# An antibody Fv against an IraD/Gp25-like domain

The surface covered by this antibody Fv lay mostly along the β-strands of a bacterial IraD/Gp25-like domain-containing protein, with helices at its margins. It mixed arginines and acidic residues with small hydrophobic patches and exposed backbone. All structures and outcomes described here came from model predictions, and none from experiment.

Target sequence: MTGLSRHTGQRLTLDAHLAQSVGVILSTPKGSRVLRRDFGSDLPRLIDMPVTPATVIEVYAATAEAIDLWEPRLTLRRVSVIASAAGRVSLALEAEIAGEVTTRTIPVEVAA

Starting Fv: VH: QVQLQESGPGLVKPSQTLSLTCSFSGFSLNDFDADEGWIRQPSGKGLEWLAYIYYDDKKSYNPSLKSRLTISKDTSKNQVSLKITSVTAADTAVYFCARSIILGLDYWGQGTLVTVSS VL: DIQMTQSTSSLSASVGDRVTITCRASQRIDDALAWYQQKPGKAVKLLIYYNSHLNSGVPSRFSGSGSGTDYTLTISSLQQEDFATYFCQQHYDTPRTFGQGTKLEIK

Folding the sequences together gives this model.
């Protein structure tokens, strides 16, 4: 809820919850949860692949699919790869937050 | 080679609609990873972000100007357009179009001056 | 709206100098900040995206740093072609606001 004030603090608290939710969704391999086998994303399987134009497209598609399914408060607009290394990728997600007219950038790190 | 070129009327009378077009070469507006935007700069002043259109045709507008702005794209012509209704002298500026495929506007046009005057 | 403040509007320096240009956001922007170079008669150039990542073709003498609300562009050894106006822009939230610009002039 909070931050420094209810008005500004409400925005900061929501941002943190969204970043945490997105981080969990994208870092959870599909099929790894016993009761929700479709939960998660294909990103953990992709981050060890060579970085190519085709791989970047697959990263975008996997991210978009997972957000569309599991984070209904966001409408994804763009994914940017900030950095990649063996077993780790850093992404910046540009998304609309439900009930707002603005587009927010959400940083996410995904590790296998 | 990626190039962007703005086209506009030069002079517009107050209360009329300002129409701008950005023509692209060296990439296609159908590319899933390219978004386009409009920025303006009044003489001797800073830059003001106006509007953005994503590859999927979703739009984002500067909230202070949203009621007067319309952005659209025509992928068959490889063009993006901006309209500003009910213009005043405060809309006099150099107008830029730009592309984004990363967290930043990586290619800009040269800009086109639009003057709002009687 | 997130306000971006470049407290210095004009800065004089000589070739070879180390130059820093600052940009402050009115709230945290989580490194979602870009730096641009504007010269009269030329297209604006993207130098730095996401705080510290150098755009393709930009010389390594340019670097970006900072966090939270306070960000800097550094030119480690100023060259003749670096005299220009420099703008920061936040990409954290829309409208994606710019700083007022810092004009770097030859001393």
């Amino acid at each position: 809820m909070t931050g420094l004030s209810r008005h500004t603090g409400q925005r900061l608290t929501l941002d943190a919850h969204l970043a945490q939710s997105v981080g969990v969704i994208l870092s959870t391999p599909k099929g790894s949860r016993v009761l929700r086998r479709d939960f998660g994303s294909d990103l953990p399987r992709l981050i060890d692949m060579p970085v190519t134009p085709a791989t970047v497209i697959e990263v975008y598609a996997a991210t978009a699919e997972a957000i569309d399914l599991w984070e209904p408060r966001l409408t994804l607009r763009r994914v940017s790869v900030i950095a990649s290394a063996a077993g780790r990728v850093s992404l910046a997600l540009e998304a609309e937050i439900a009930g707002e007219v603005t587009t927010r950038t959400i940083p996410v790190e995904v590790a296998a | 080679q990626v190039q962007l070129q703005e086209s506009g009327p030069g002079l517009v009378k107050p209360s009329q609609t300002l129409s701008l077009t950005c023509s692209f070469s060296g990439f296609s507006l159908n590319d899933f990873d390219a978004d386009e935007g409009w920025i303006r700069q009044p003489s001797g002043k800073g830059l003001e972000w106006l509007a953005y259109i994503y590859y999927d045709d979703k739009k984002s507008y500067n909230p202070s100007l949203k009621s007067r702005l319309t952005i659209s794209k025509d992928t068959s012509k490889n063009q993006v357009s901006l309209k500003i209704t009910s213009v005043t002298a405060a809309d006099t500026a150099v107008y830029f179009c730009a592309r984004s495929i990363i967290l930043g506007l990586d290619y800009w046009g040269q800009g086109t001056l639009v003057t709002v005057s009687s | 709206d997130i306000q971006m403040t470049q407290s210095t509007s004009s800065l004089s320096a000589s070739v070879g100098d180390r130059v820093t240009i600052t940009c402050r956001a009115s709230q945290r922007i989580d490194d979602a900040l870009a730096w641009y170079q504007q010269k009269p008669g030329k297209a604006v150039k993207l130098l730095i995206y996401y705080n510290s990542h150098l755009n393709s073709g930009v010389p390594s003498r340019f670097s970006g740093s900072g966090s939270g609300t306070d960000y800097t562009l550094t030119i480690s050894s100023l060259q003749q072609e670096d005299f220009a106006t420099y703008f920061c822009q936040q990409h954290y939230d829309t409208p994606r606001t710019f700083g007022q610009g810092t004009k770097l002039e030859i001393k």

Numbering runs sequentially along each chain rather than by an antibody scheme. Binder residues are marked heavy or light, and unmarked residues belong to the target.

At the start, the heavy chain covered I57, Y60, R77 and R78, with CDR-H3 reaching A92, E94 and T105. The light chain met I82 and P107, and its CDR-L3 ran alongside T102 to T105. Each mutant was made from, and compared with, the best design so far, called the template.

## The light chain along T102 to P107

The mutant combining heavy D56→Q and light Y92→L ranked far lower than the starting template. Heavy D56 had formed a salt bridge with R77, while light Y92 had hydrogen-bonded to D15, rested against R104 and paired its backbone with that of T105. The mutant could not be placed reliably on the target, so its contacts were unknown, and neither mutation could be singled out.

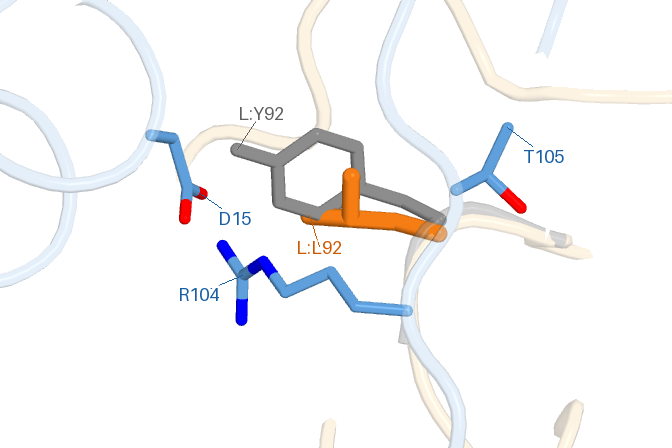
Light Y92→L near D15, R104 and T105, with the old side chain gray, the new one orange and the target residues blue. Dashes in these pictures mark polar contacts in a single prediction; only those that persist from model to model count as bonds in the text.

Light T94→I was predicted to be harmful. The threonine had lain against T103 and hydrogen-bonded to its backbone through both main chain and hydroxyl. Isoleucine is bulkier and has no hydroxyl, which may have disturbed this pairing, but the mutant gave no dependable binding geometry to confirm that.

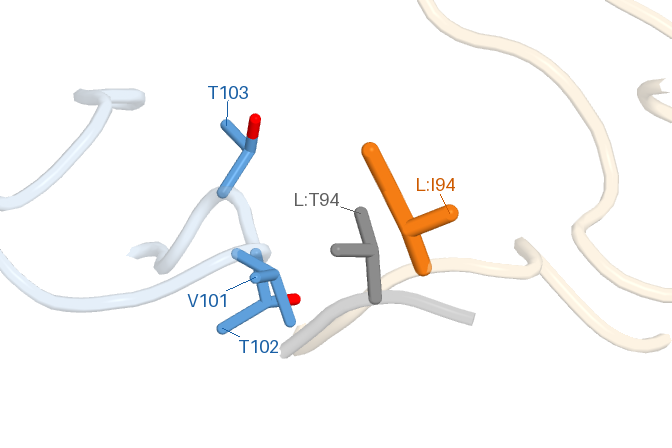
Light T94→I beside target V101, T102 and T103.

With light A32→V, the design ranked far higher and became the template. Alanine had touched only T105, whereas valine also reached P107. Elsewhere, heavy I102 gained contact with R78, V79 and A92, and heavy L103 lost contact with E94. The added methyl groups probably filled a gap and may have changed how the whole Fv sat on the strands.

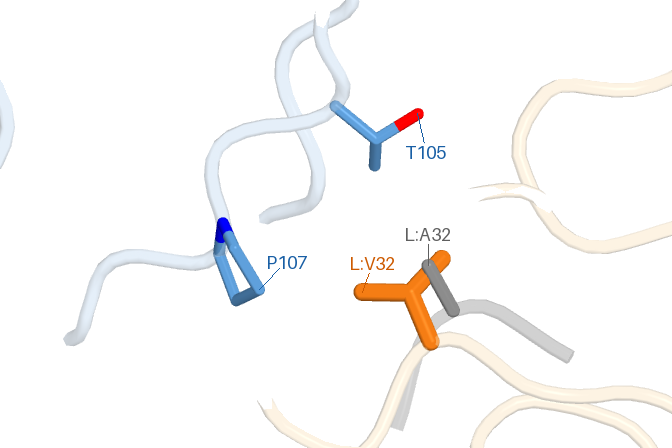
Light A32→V with target T105 and P107.

## CDR-H2 near R77, and CDR-L3

Heavy Y54→R together with light Y92→F was predicted to be harmless, without displacing the template. Heavy Y54 had leaned on R77 and E94; the arginine stayed against the like-charged R77 and formed a salt bridge with E96. R77 also lost contact with heavy K58 and paired with heavy D35. Light F92 kept the R104 and T105 contacts but had no hydroxyl for D15. The ring may therefore have mattered more than the hydroxyl, unless the new salt bridges masked a loss.

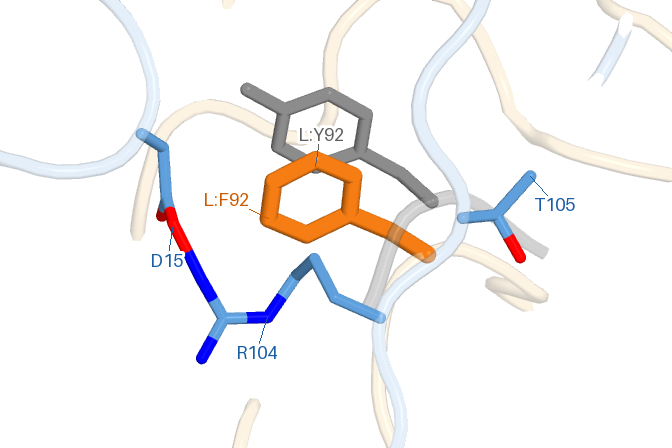
Light Y92→F among target D15, R104 and T105.

On its own, light Y92→L ranked lower. Like phenylalanine, leucine retained the R104 and T105 contacts and lost the bond to D15. Light D30 also came away from P107, and new hydrogen bonds from heavy Y54 to E94 and heavy S100 to R78 did not compensate. A flat aromatic ring plausibly suited the side chain of R104 better than a branched aliphatic group.

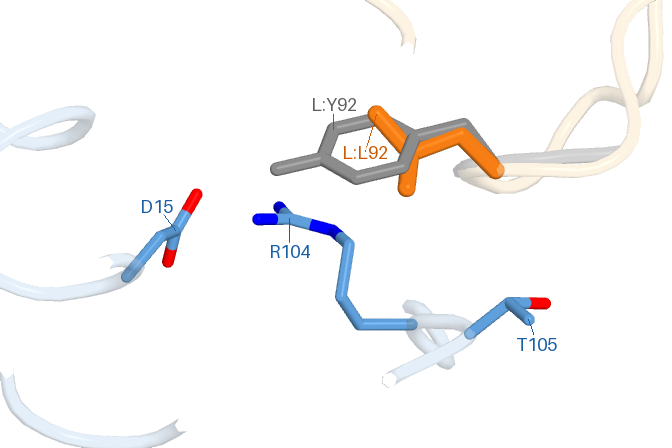
Light Y92→L with target D15, R104 and T105.

Heavy D56→N left the ranking about unchanged and was not kept. In this template the aspartate no longer held R77 steadily, and asparagine only grazed it, so removing the charge probably cost little. Heavy Y54 gained a hydrogen bond to E94, while heavy I102 lost contact with T105.

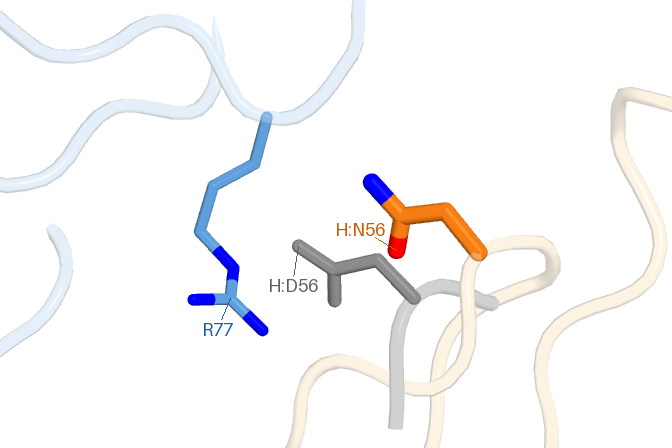
Heavy D56→N next to target R77.

Pairing heavy Y54→F with light R96→L was predicted to be very harmful. Phenylalanine preserved the tyrosine's packing against R77 and E94. Leucine, however, made no lasting contact where light R96 had supplied a salt bridge to E94 and a hydrogen bond to the T103 backbone. Loss of the arginine was the likelier cause, although no mutant isolated it.

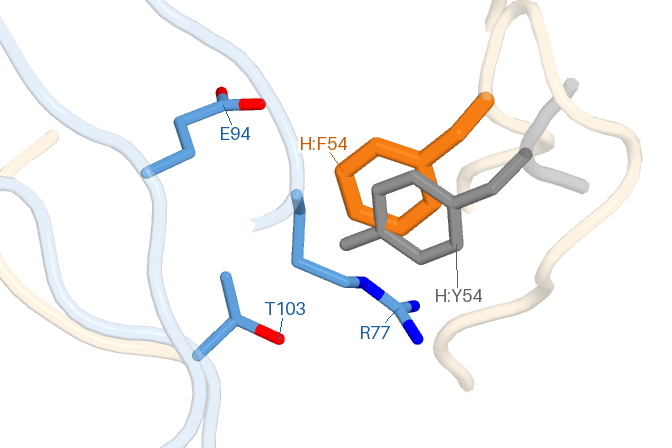
Heavy Y54→F with target R77, E94 and T103.

A mutant carrying heavy Y55→R and heavy D56→L ranked about level with the template, which was retained. The hydrogen bond from heavy Y55 to Y60 gave way to a glancing contact, and heavy K58 stopped packing against R77. Neither residue at heavy 56 engaged the target steadily. This tip of CDR-H2 appeared to contribute little.

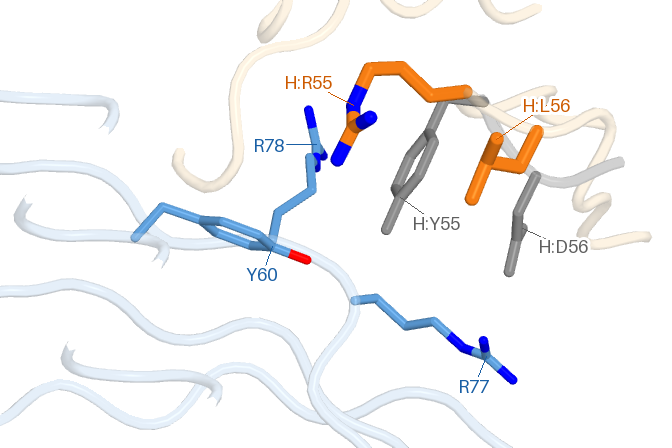
Heavy Y55→R and heavy D56→L near target Y60, R77 and R78.

## The heavy chain around R78

Heavy D33→Q with heavy S100→D was predicted to be helpful, and both mutations entered the template. At heavy 33, a backbone hydrogen bond to R78 was replaced by packing against that arginine and a hydrogen bond to the V79 backbone. Heavy D100 kept the serine's backbone bond to R78 and added a salt bridge, and heavy Y54 also met R78.

Enclosing R78 more fully seemed to outweigh the costs: heavy D100 lay near the like-charged E94, light R96 lay near R78, and heavy I102 lost contact with A92, E94 and T105. The gain could not be divided between the mutations.

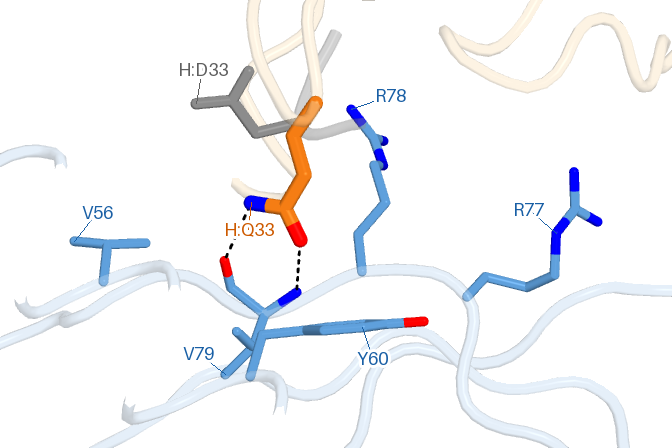
Heavy D33→Q with target V56, Y60, R77, R78 and V79.

## CDR-L3 between D15 and R104

Light Y92→D ranked lower than the new template. Aspartate kept the backbone bond with T105 and found a salt bridge with R11, but gave up the R104 packing and the D15 hydrogen bond. Both it and light D30 now sat close to D15, so repulsion among carboxylates may have added to the cost of losing the ring.

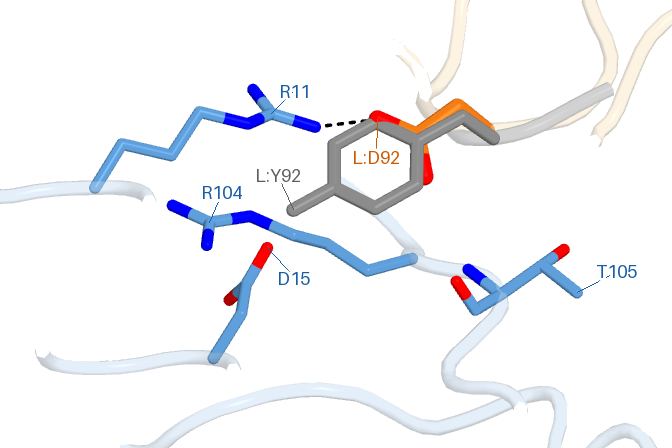
Light Y92→D among target R11, D15, R104 and T105.

The combination of light Y92→V and light T94→S was predicted to be harmful. Valine held only the backbone bond with T105, leaving D15 and R104. Serine, despite its hydroxyl, lost the threonine's hydrogen bonds to T103 and lay against T102 instead. Either change could have loosened the loop's fit.

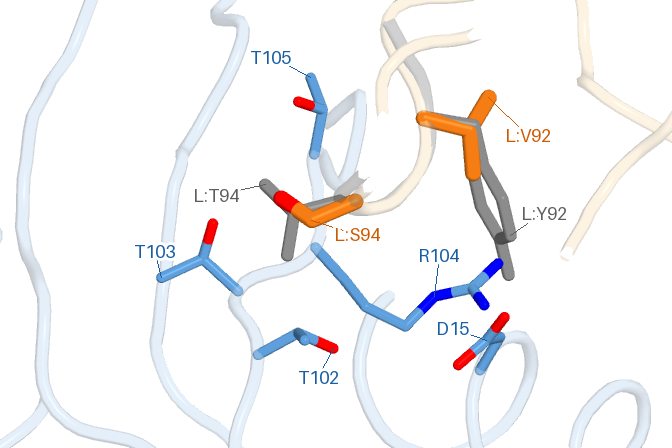
Light Y92→V and light T94→S with target D15, T102, T103, R104 and T105.

When heavy F32→V was joined with light Y92→Q, the design ranked lower. The smaller heavy V32 still touched Y60 but no longer reached I57. Light Q92 kept the backbone pairing with T105 and added a side-chain bond there, while losing D15 and R104. Heavy Q33 also released V79 and heavy Y54 left R78, although heavy I102 gained E94. With losses on both chains, the cause remained open.

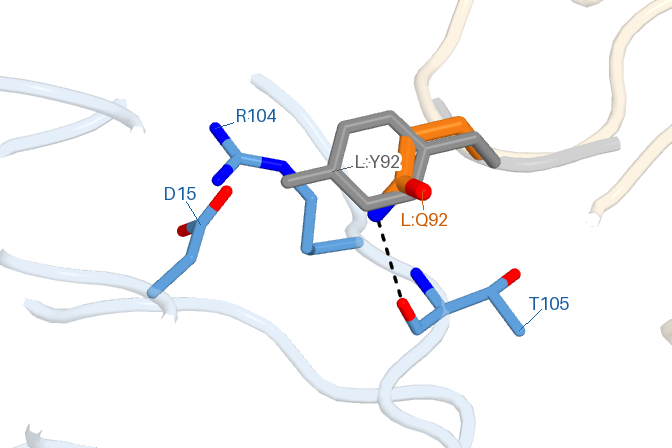
Light Y92→Q beside target D15, R104 and T105.

## The strands at R78 to S80 and R104 to P107

Heavy I102→V plus light V32→I was predicted to be harmless but offered no gain, so the template stood. Heavy V102 kept R78 and S80 while losing V79, and heavy L103 slipped off I82. Light I32 covered T105 and P107 just as valine had. Both sites seemed to accept either β-branched hydrophobic residue, though opposing effects could have cancelled.

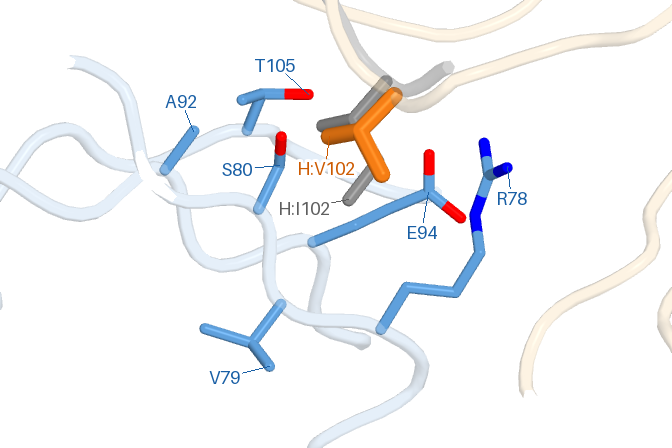
Heavy I102→V with target R78, V79, S80, A92, E94 and T105.

The mutant with heavy Q33→D and light Y92→V ranked far lower. The restored aspartate only brushed R78 and made no bond to V79. Light V92 again kept just its backbone bond with T105, and light D30 lost P107. The drop exceeded that of the earlier mutant containing light V92, which suggested a contribution from heavy Q33, although comparing double mutants could not prove it.

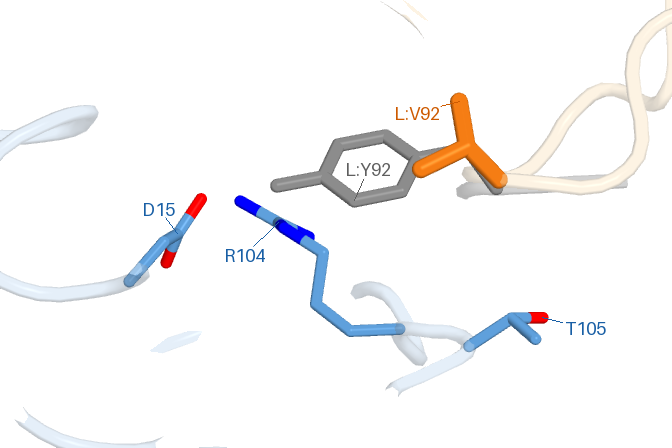
Light Y92→V near target D15, R104 and T105.

Heavy I102→V with light D93→T made little difference to the ranking and was not carried forward. The valine again lost V79. Light T93 gave up the aspartate's salt bridge to R104 and hydrogen bond to T102, but stayed against R104 and hydrogen-bonded to it and to the T103 backbone. These bonds may have offset both the lost charge and the loss of main-chain pairing between light T94 and T103.

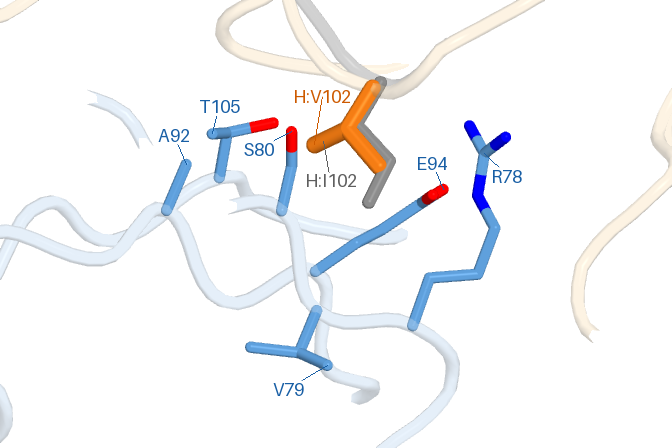
Heavy I102→V shown with target R78, V79, S80, A92, E94 and T105.

Light Y92→L, made alone on this template, was predicted to be harmful. As before, leucine retained R104 and T105, the D15 bond disappeared, and light D30 left P107. The preference for tyrosine had thus persisted through the heavy-chain changes around R78.

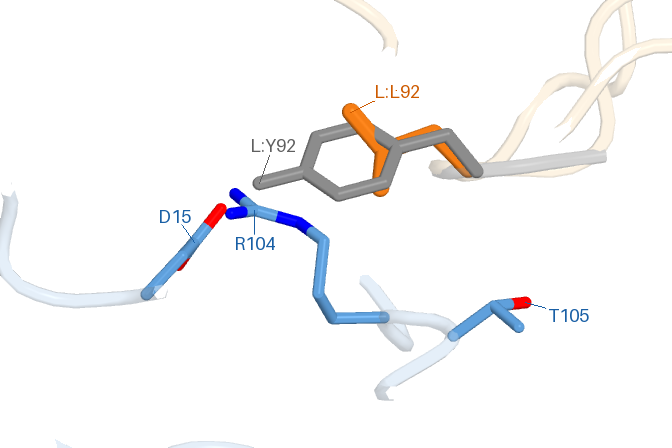
Light Y92→L beside target D15, R104 and T105.

## The interface as a whole

The best design carried light A32→V, heavy D33→Q and heavy S100→D. It ranked far higher than the starting Fv, and its interface was predicted with moderate confidence.

Final Fv: VH: QVQLQESGPGLVKPSQTLSLTCSFSGFSLNDFQADEGWIRQPSGKGLEWLAYIYYDDKKSYNPSLKSRLTISKDTSKNQVSLKITSVTAADTAVYFCARDIILGLDYWGQGTLVTVSS VL: DIQMTQSTSSLSASVGDRVTITCRASQRIDDVLAWYQQKPGKAVKLLIYYNSHLNSGVPSRFSGSGSGTDYTLTISSLQQEDFATYFCQQHYDTPRTFGQGTKLEIK

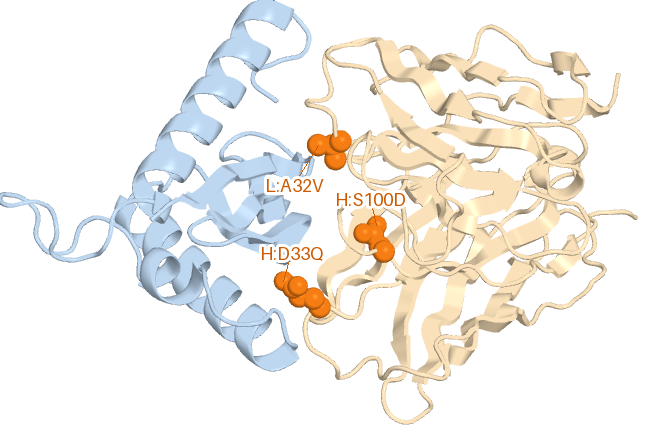
The whole final complex, with the target pale blue, the binder pale orange and the side chains that differ from the start as orange spheres.

On the light chain, the predictions favored a β-branched hydrophobic residue at position 32 over T105 and P107, where valine gave the only gain traced to a single mutation. They also favored an aromatic ring at light 92 against R104, with tyrosine reaching D15 as well, and threonine at light 94 along the T103 backbone. Arginine at light 96 appeared to be the preferred partner for E94, on the evidence of a double mutant.

On the heavy chain, they favored surrounding R78 with glutamine at position 33 and aspartate at position 100, taken together, beside the existing salt bridge from heavy D35. Heavy F32 covered I57 and Y60 but was never tested alone. Heavy 55 and 56 had the most apparent freedom, and modest changes at heavy 102 and light 93 were tolerated in combination.

The predictions argued against non-aromatic residues at light 92, including an acid beside D15, and against isoleucine at light 94. Less directly, they also disfavored leucine at light 96 and a return to aspartate at heavy 33.